User: The target is Arabidopsis thaliana membrane-anchored ubiquitin-fold protein 6.

Target sequence: MAGEEDWIELKFRLADGTDIGPSKYNQSMTVSSLKEKLISQWPKDKENTPKTVNDMKLINAGKILENNRTLAESRLPVCELPGMIITMHIVLRLPTLDKKSEKLQNDPPMKNRCVC

Starting antibody Fv, numbered sequentially along each chain: VH: EVQLVESGGGLVQPGGSLRLSCAASGFTLSDFDMNWVRQAPGKGLEWVGEILDGDPSPTTHYAESVKGRFTISRDDSKNSLYLQMNSLKTEDTAVYYCARIDDWIHAFLSEELNKQPWGQGTTVTVSS VL: DIVMTQTPLSLSVTPGQPASISCKSSQSLLSYNGVTALNWVLQKPGQSPQRLIYEASKRSSGVPDRFSGSGSGTDFTLKISRVEAEDVGVYYCMQLLSLPTFGQGTKLEIK

In silico complex, binder last:
Amino acid sequence: MAGEEDWIELKFRLADGTDIGPSKYNQSMTVSSLKEKLISQWPKDKENTPKTVNDMKLINAGKILENNRTLAESRLPVCELPGMIITMHIVLRLPTLDKKSEKLQNDPPMKNRCVC
Amino acid sequence: EVQLVESGGGLVQPGGSLRLSCAASGFTLSDFDMNWVRQAPGKGLEWVGEILDGDPSPTTHYAESVKGRFTISRDDSKNSLYLQMNSLKTEDTAVYYCARIDDWIHAFLSEELNKQPWGQGTTVTVSS
Amino acid sequence: DIVMTQTPLSLSVTPGQPASISCKSSQSLLSYNGVTALNWVLQKPGQSPQRLIYEASKRSSGVPDRFSGSGSGTDFTLKISRVEAEDVGVYYCMQLLSLPTFGQGTKLEIK
Repeated sequence: MAGEEDWIELKFRLADGTDIGPSKYNQSMTVSSLKEKLISQWPKDKENTPKTVNDMKLINAGKILENNRTLAESRLPVCELPGMIITMHIVLRLPTLDKKSEKLQNDPPMKNRCVC
Repeated sequence: EVQLVESGGGLVQPGGSLRLSCAASGFTLSDFDMNWVRQAPGKGLEWVGEILDGDPSPTTHYAESVKGRFTISRDDSKNSLYLQMNSLKTEDTAVYYCARIDDWIHAFLSEELNKQPWGQGTTVTVSS
Repeated sequence: DIVMTQTPLSLSVTPGQPASISCKSSQSLLSYNGVTALNWVLQKPGQSPQRLIYEASKRSSGVPDRFSGSGSGTDFTLKISRVEAEDVGVYYCMQLLSLPTFGQGTKLEIK
């Protein structure tokens, strides 16, 4: 019942050219749930850690995966080559300085700025 | 084909209200940060505000000159962006554009989705 | 509130000659990811604005290679190696590091 057609192997390419995974995921998983899992397991050696699902976009074949769709509904090329690893790009929202600078009250300066 | 079309501009008296619409085609509006930009007659471009991508409670930001008077919203079922303008002043007279000014995700998008569309603009005139 | 200052505000160029536009920001536009949040936008007469350059130096799709952007930190330059008649319009720099702000614009004309 839950055969290999229910699972896909995904690898995630970061902006710095490094990868997360590959790992297997159930196609019934929503894109938002996938993002939550990626956030919870984010590599500790990366300088940028996404905080929320909205800080992250997953892109495959030039298209953005929508949060409310399942992986199955996202029309990934899973049925064409069994056992194929699908690569997605992860793009993270850049921190902005727009915190109403008049309200520098409690924001740590370095939290919203990268010194890379 | 990626397109934005504004509508709803017109003549209004100071203190009045007006709602502008922006219909998007060729892309899902909620996947992108969207912006309103205005241009007073004979003047340069002025950013008005933004609505960030995301579901379901998108963040908005506004230029100080319009904060408290203008509200940006999005209707995902109609793939449309709105600018509600209240307490209008003569200095709000401008051509208003909806636009994708830039997006943090433009890397890796298809060529068509990576276009930076601006609408044709809709004119708002605030005068007595 | 990042102030963007362009010079010159008006530029008249003979076709085939180079043009250069300067843009200065009131603070560094370098983001924590090493990306410089500076775009150049052209508004041709009677048209809506269009992006030419993003991340200070990257050309948008379809933009001729005679356009180049350079600079870092607070000082940026847009260069046109050989101006053509179709290049007329108003050029704006804008920053995207915080709430977007535009320079005043530089009107390019053919003399």

Reply: All structures and outcomes here are computed predictions, untested by experiment.

User: The first step changes light-chain leucine 97 to isoleucine and leucine 99 to tyrosine. The former grazes target Thr96 and Leu97, the latter Asp98 and Lys100. Is this harmful or helpful?

Reply: Harmful, by prediction, so the start remains the reference. Ile97 meets target Leu104 and Tyr99 hydrogen-bonds to target Asp98, but the pose shifts. Lost packing on target Ile64 and Asn48 may outweigh the gains.

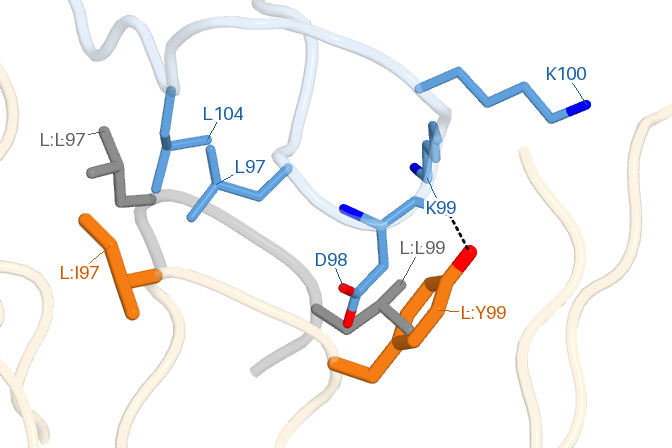
Light-chain Ile97 and Tyr99 near target Asp98 and Leu104, with old side chains gray, new ones orange and target residues blue. These views use one predicted model apiece and draw its polar contacts as dashes; the discussion ignores those that don't recur across predictions.

User: Suppose heavy-chain aspartate 31 and light-chain asparagine 33 both go to leucine. Asp31 contacts target Lys57 and Ile64, close to Glu66; Asn33 brushes target Asn48 and Leu94. Which way does binding move?

Reply: Upward, the predictions say, making this the reference. Leu31 keeps the backbone hydrogen bond to target Lys57 and rests against Ile64 and Glu66, while Leu33 grazes target Ala15 and Asp16. Relieving repulsion from Glu66 plausibly helps, though neither substitution is isolated.

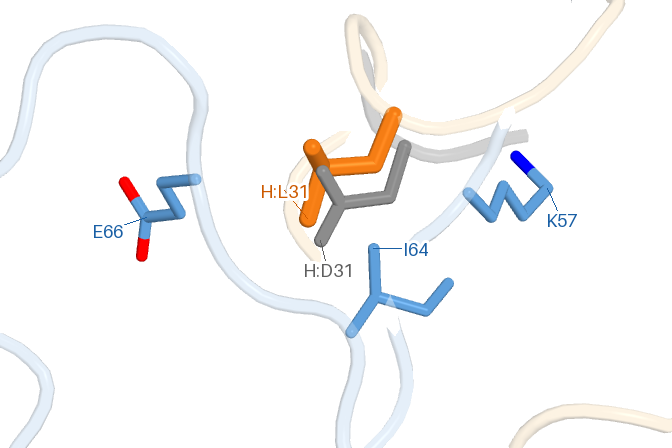
Heavy-chain aspartate 31 to leucine, beside target Lys57, Ile64 and Glu66.

User: Heavy-chain Trp104 lies against target Asp55 through Lys57 and Val91 through Arg93. Is tryptophan 104 to phenylalanine worth keeping?

Reply: No, predicted binding declines. The smaller ring retains only target Arg93, and the shifted pose loses hydrogen bonds to Lys57 and Leu94. With these neighbors, the larger ring seems to seat the loop better.

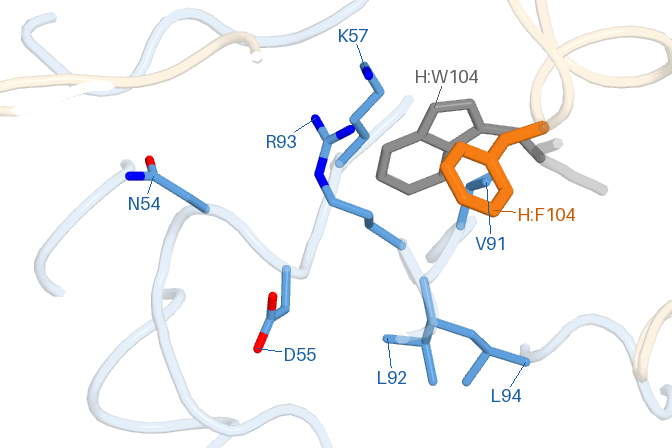
Heavy-chain tryptophan 104 to phenylalanine, near target Lys57, Val91 and Arg93.

User: Heavy-chain Asp103 forms salt bridges with target Arg93 and Lys99, and a backbone hydrogen bond with Leu94. Is binding weaker or stronger with aspartate 103 to arginine?

Reply: Slightly stronger as modelled, and the substitution carries forward. Arg103 keeps the backbone bond, packs against target Leu94 and Thr96, and hydrogen-bonds to Thr96, apparently offsetting the lost salt bridges.

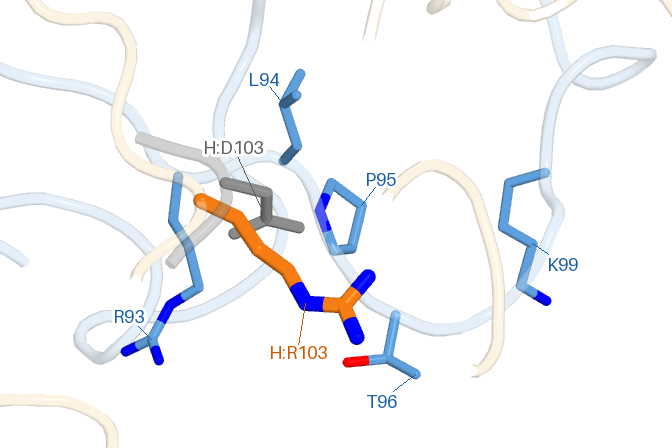
Heavy-chain aspartate 103 to arginine, beside target Arg93, Leu94 and Thr96.

User: Heavy-chain Phe108 touches target Arg13, Ala15 and His89; light-chain Tyr32 touches target Asn48 and Pro95. Do phenylalanine 108 to glycine and tyrosine 32 to serine make the binder stickier?

Reply: No, expected binding is about the same, so the reference stands. Gly108 loses steady contact, while Ser32 makes a backbone hydrogen bond to target Asn48. Neither ring appears essential.

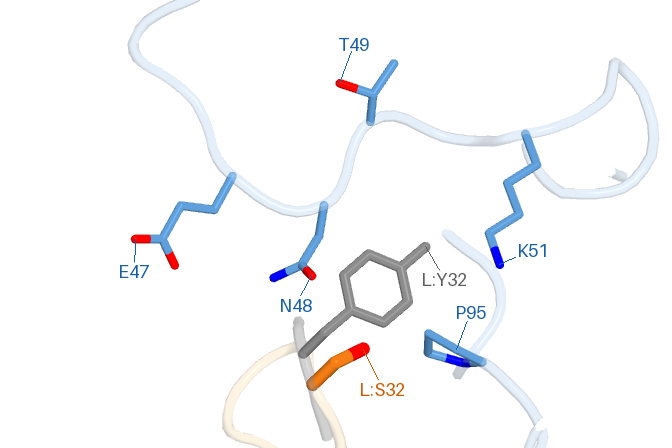
Light-chain tyrosine 32 to serine, near target Asn48 and Pro95.

User: Heavy-chain Ile105 shares a backbone hydrogen bond with target Leu92. Does isoleucine 105 to asparagine, with heavy-chain phenylalanine 108 to tryptophan, harm or help?

Reply: Neither; the prediction is roughly neutral, and neither is kept. Asn105 preserves the bond, which needs no particular side chain. Trp108 adds target Leu14 to the old ring's contacts, but heavy-chain Asp53 loses its salt bridge to target Lys57, perhaps cancelling any gain.

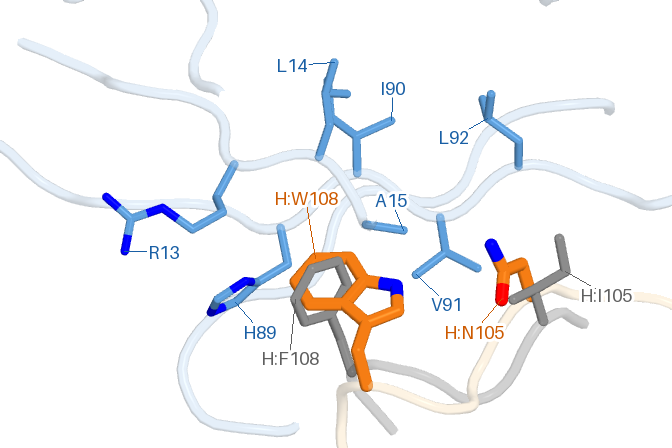
New heavy-chain Asn105 and Trp108, near target Arg13, His89 and Leu92.

User: Heavy-chain Arg103 holds target Leu94 and Thr96, and heavy-chain Trp104 covers target Lys57, Val91 and Arg93. Where does binding go with arginine 103 to glutamine and tryptophan 104 to asparagine?

Reply: Downward, by prediction, so the reference stays. The antibody docks differently, with Asn104 against target Lys103 and Gln103 just reaching it. Losing the aromatic anchor is a plausible cause, though the substitutions cannot be separated.

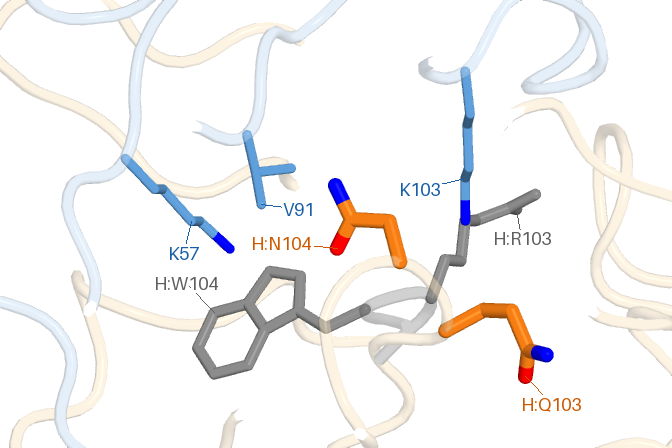
New heavy-chain Gln103 and Asn104 with target Lys57, Val91 and Lys103, the old binder overlaid on the new pose.

User: Light-chain Tyr32 rests on target Asn48 and Pro95. Is tyrosine 32 to phenylalanine worth adopting?

Reply: Not especially; computed binding barely changes, and tyrosine stays. Phe32 only skims target Glu47, again suggesting that this position contributes little.

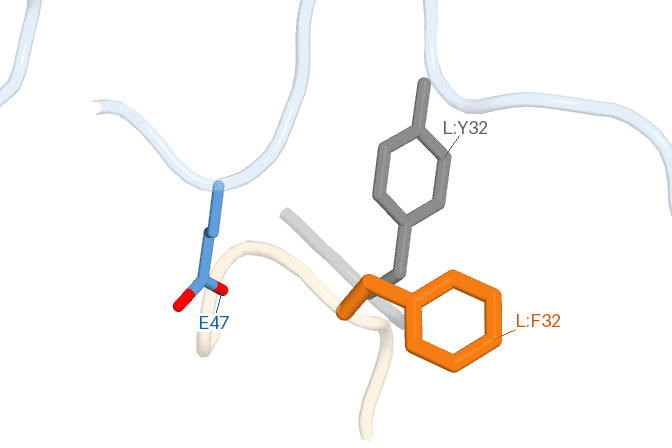
Light-chain tyrosine 32 to phenylalanine near target Glu47, the old binder overlaid on the new pose.

User: This step changes heavy-chain tryptophan 104 to proline and alanine 107 to glutamate. The tryptophan covers target Lys57, Val91 and Arg93, and the alanine touches Ala15. Weaker or stronger?

Reply: Far weaker in the predictions, so both are dropped. Pro104 scarcely reaches target Leu94, Glu107 meets target Cys116, and backbone bonds to target Leu92 and Leu94 disappear. Proline removes the aromatic surface and may distort the loop, although glutamate could share the blame.

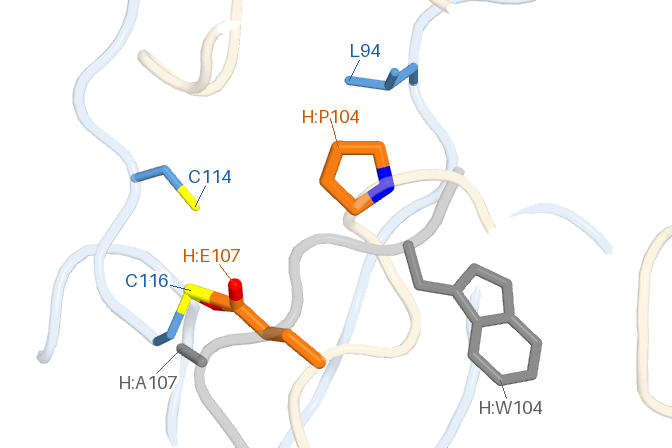
New heavy-chain Pro104 and Glu107 near target Leu94 and Cys116, the old binder overlaid on the new pose.

User: Do heavy-chain phenylalanine 108 to glycine and glutamine 116 to aspartate make it stickier? The ring touches target Arg13, Ala15 and His89; the glutamine has no lasting contact.

Reply: No, modelled binding is essentially unchanged, and the reference stands. Neither new residue engages the target steadily, so Phe108 again looks dispensable.

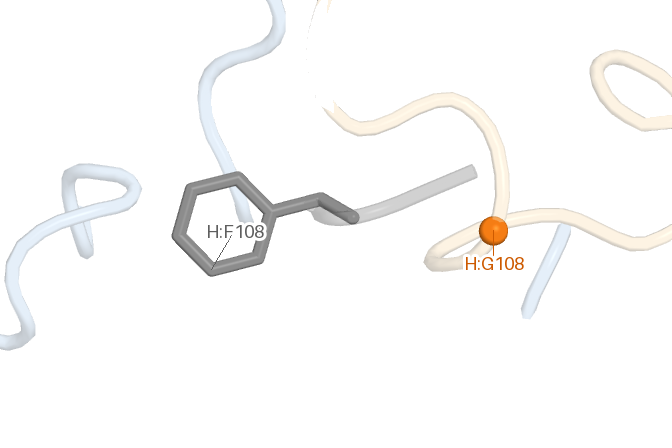
Heavy-chain phenylalanine 108 to glycine, the old binder overlaid on the new pose, with no target residue near enough to draw.

User: What about heavy-chain tryptophan 104 to phenylalanine with histidine 106 to tyrosine? The tryptophan covers target Lys57, Val91 and Arg93; the histidine has no stable contact. Harmful or helpful?

Reply: Helpful, by a large predicted margin, and this becomes the reference. In a shifted pose, Phe104 covers those three residues plus target Leu92. Tyr106 lies against target Ile59 and hydrogen-bonds to Lys57, which gains a salt bridge from heavy-chain Asp102. Since Phe104 alone hurts an earlier reference, Tyr106 may support a pose that suits the smaller ring.

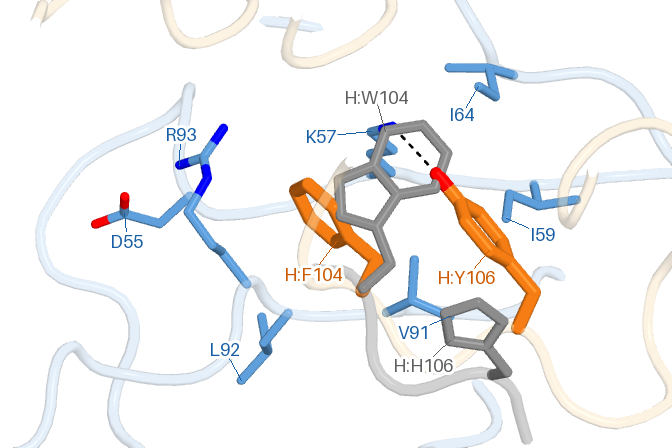
New heavy-chain Phe104 and Tyr106, beside target Lys57, Ile59, Val91 and Arg93.

User: Which way does binding move with heavy-chain aspartate 55 to glutamate and proline 58 to glycine? The aspartate brushes target Asn54 and Asn68; the proline touches nothing consistently.

Reply: Probably nowhere; the prediction stays flat, and neither is kept. Both new residues lack steady contact, suggesting peripheral positions.

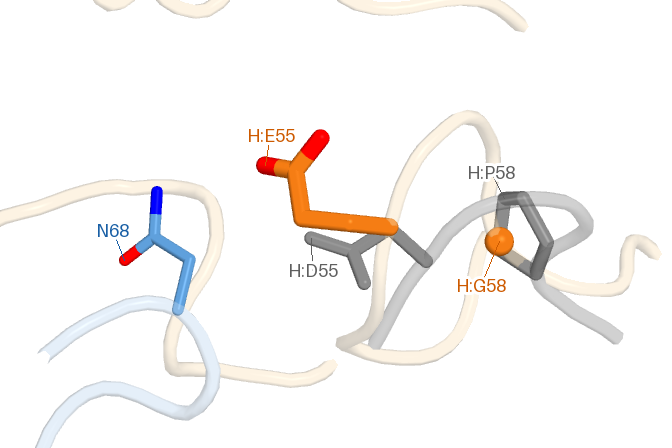
New heavy-chain Glu55 and Gly58, with target Asn68.

User: Light-chain Ser98 grazes target Thr96 and Leu97. Is serine 98 to leucine worth keeping?

Reply: Not especially; expected binding hardly moves, so serine stays. Leu98 settles against target Thr96, but heavy-chain Arg103 loses its hydrogen bond there, possibly an even trade.

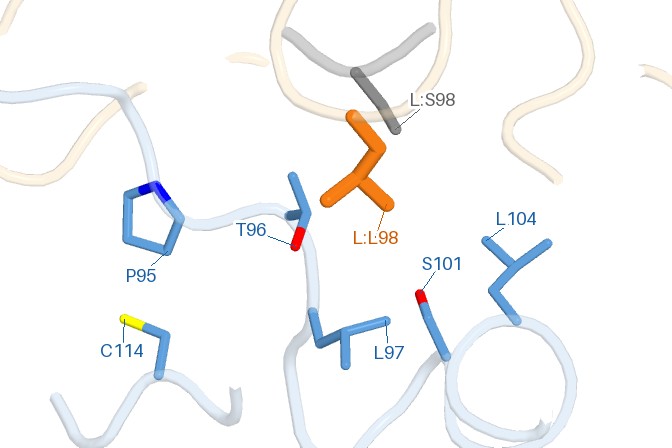
Light-chain serine 98 to leucine, near target Thr96 and Leu97.

User: Heavy-chain Asp102 pairs with target Lys57. Is binding weaker or stronger with aspartate 102 to glutamine?

Reply: Weaker, as computed, so aspartate stays. Neutral Gln102 makes no steady contact, the pose shifts, and heavy-chain Tyr106 also loses its bond to Lys57. The negative charge probably helps organize this cluster.

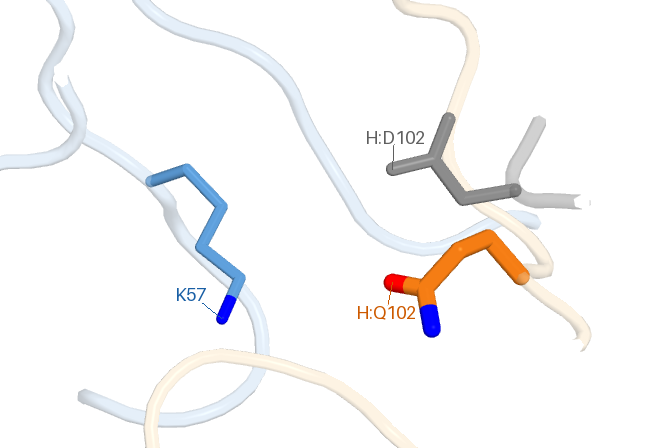
Heavy-chain aspartate 102 to glutamine, with target Lys57.

User: Heavy-chain Arg103 hydrogen-bonds to target Leu94 and Thr96. Does arginine 103 to aspartate make the binder stickier?

Reply: No, predicted binding is about equal, and arginine stays. Asp103 forms salt bridges with target Arg93 and Lys100 and keeps the backbone bond to Leu94. Opposite charges fare similarly, so that shared bond may matter more.

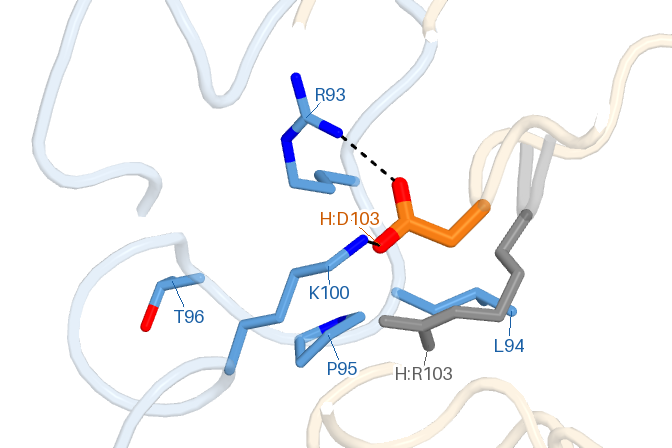
Heavy-chain arginine 103 to aspartate, near target Arg93, Leu94 and Lys100.

User: Heavy-chain Tyr106 contacts target Lys57 and Ile59; light-chain Ser98 grazes target Thr96 and Leu97. Do tyrosine 106 to phenylalanine and serine 98 to glycine harm or help?

Reply: They harm predicted binding and are dropped. Gly98 grazes the same residues. Phe106 lies against target Lys57, Ile59 and Val91 but has no hydroxyl to bond with Lys57, and salt bridges from heavy-chain Asp53 to target Arg93 and heavy-chain Asp102 to target Lys57 vanish. The missing hydroxyl is the likelier cause, though glycine's flexibility may contribute.

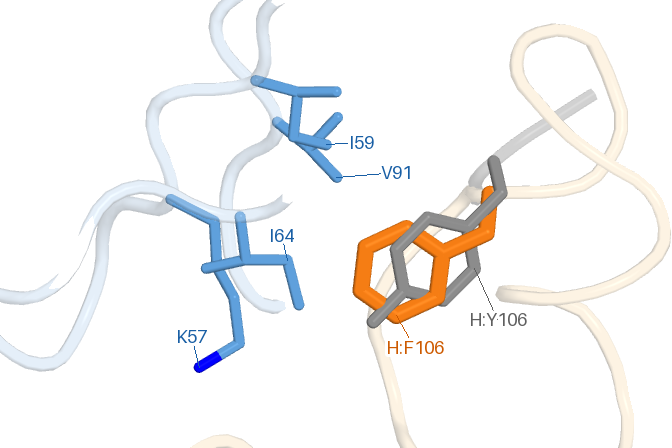
Heavy-chain tyrosine 106 to phenylalanine, beside target Lys57, Ile59 and Val91.

User: Which design is best overall?

Reply: The one carrying heavy-chain Leu31, Arg103, Phe104 and Tyr106 with light-chain Leu33. It is predicted to bind far better than the start, with a confidently modelled interface.

Final design: VH: EVQLVESGGGLVQPGGSLRLSCAASGFTLSLFDMNWVRQAPGKGLEWVGEILDGDPSPTTHYAESVKGRFTISRDDSKNSLYLQMNSLKTEDTAVYYCARIDRFIYAFLSEELNKQPWGQGTTVTVSS VL: DIVMTQTPLSLSVTPGQPASISCKSSQSLLSYLGVTALNWVLQKPGQSPQRLIYEASKRSSGVPDRFSGSGSGTDFTLKISRVEAEDVGVYYCMQLLSLPTFGQGTKLEIK

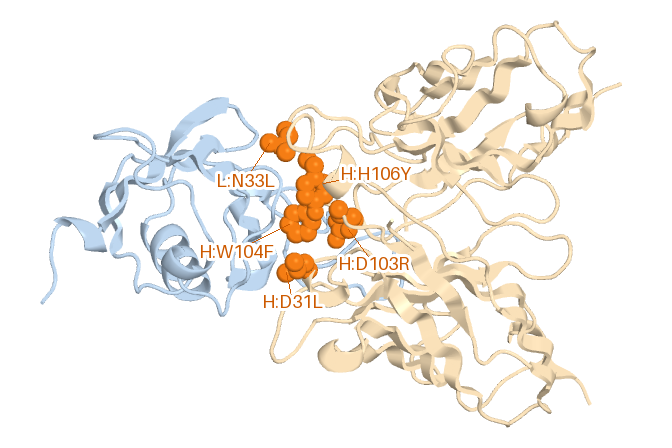
The final complex, target pale blue and binder pale orange, with side chains that differ from the start as orange spheres.

User: What does this target want from a binder?

Reply: The predictions favor heavy-chain acids around target Lys57 and Arg93: Asp102 for the lysine, Asp33 for the arginine and Asp53 for both. They favor an aromatic ring at heavy-chain 104 against those residues and target Val91, best as phenylalanine paired with heavy-chain Tyr106, whose hydroxyl can bond to Lys57. Leucines at heavy-chain 31, beside target Ile64 and Glu66, and light-chain 33 are favored as a pair.

Heavy-chain 103 holds the backbone of target Leu94 with either arginine or aspartate, while heavy-chain 108 and light-chain 32 tolerate change. The predictions disfavor neutralizing heavy-chain Asp102, and combinations that remove the aromatic ring at heavy-chain 104, strip the hydroxyl from heavy-chain 106, or introduce light-chain Ile97 with Tyr99.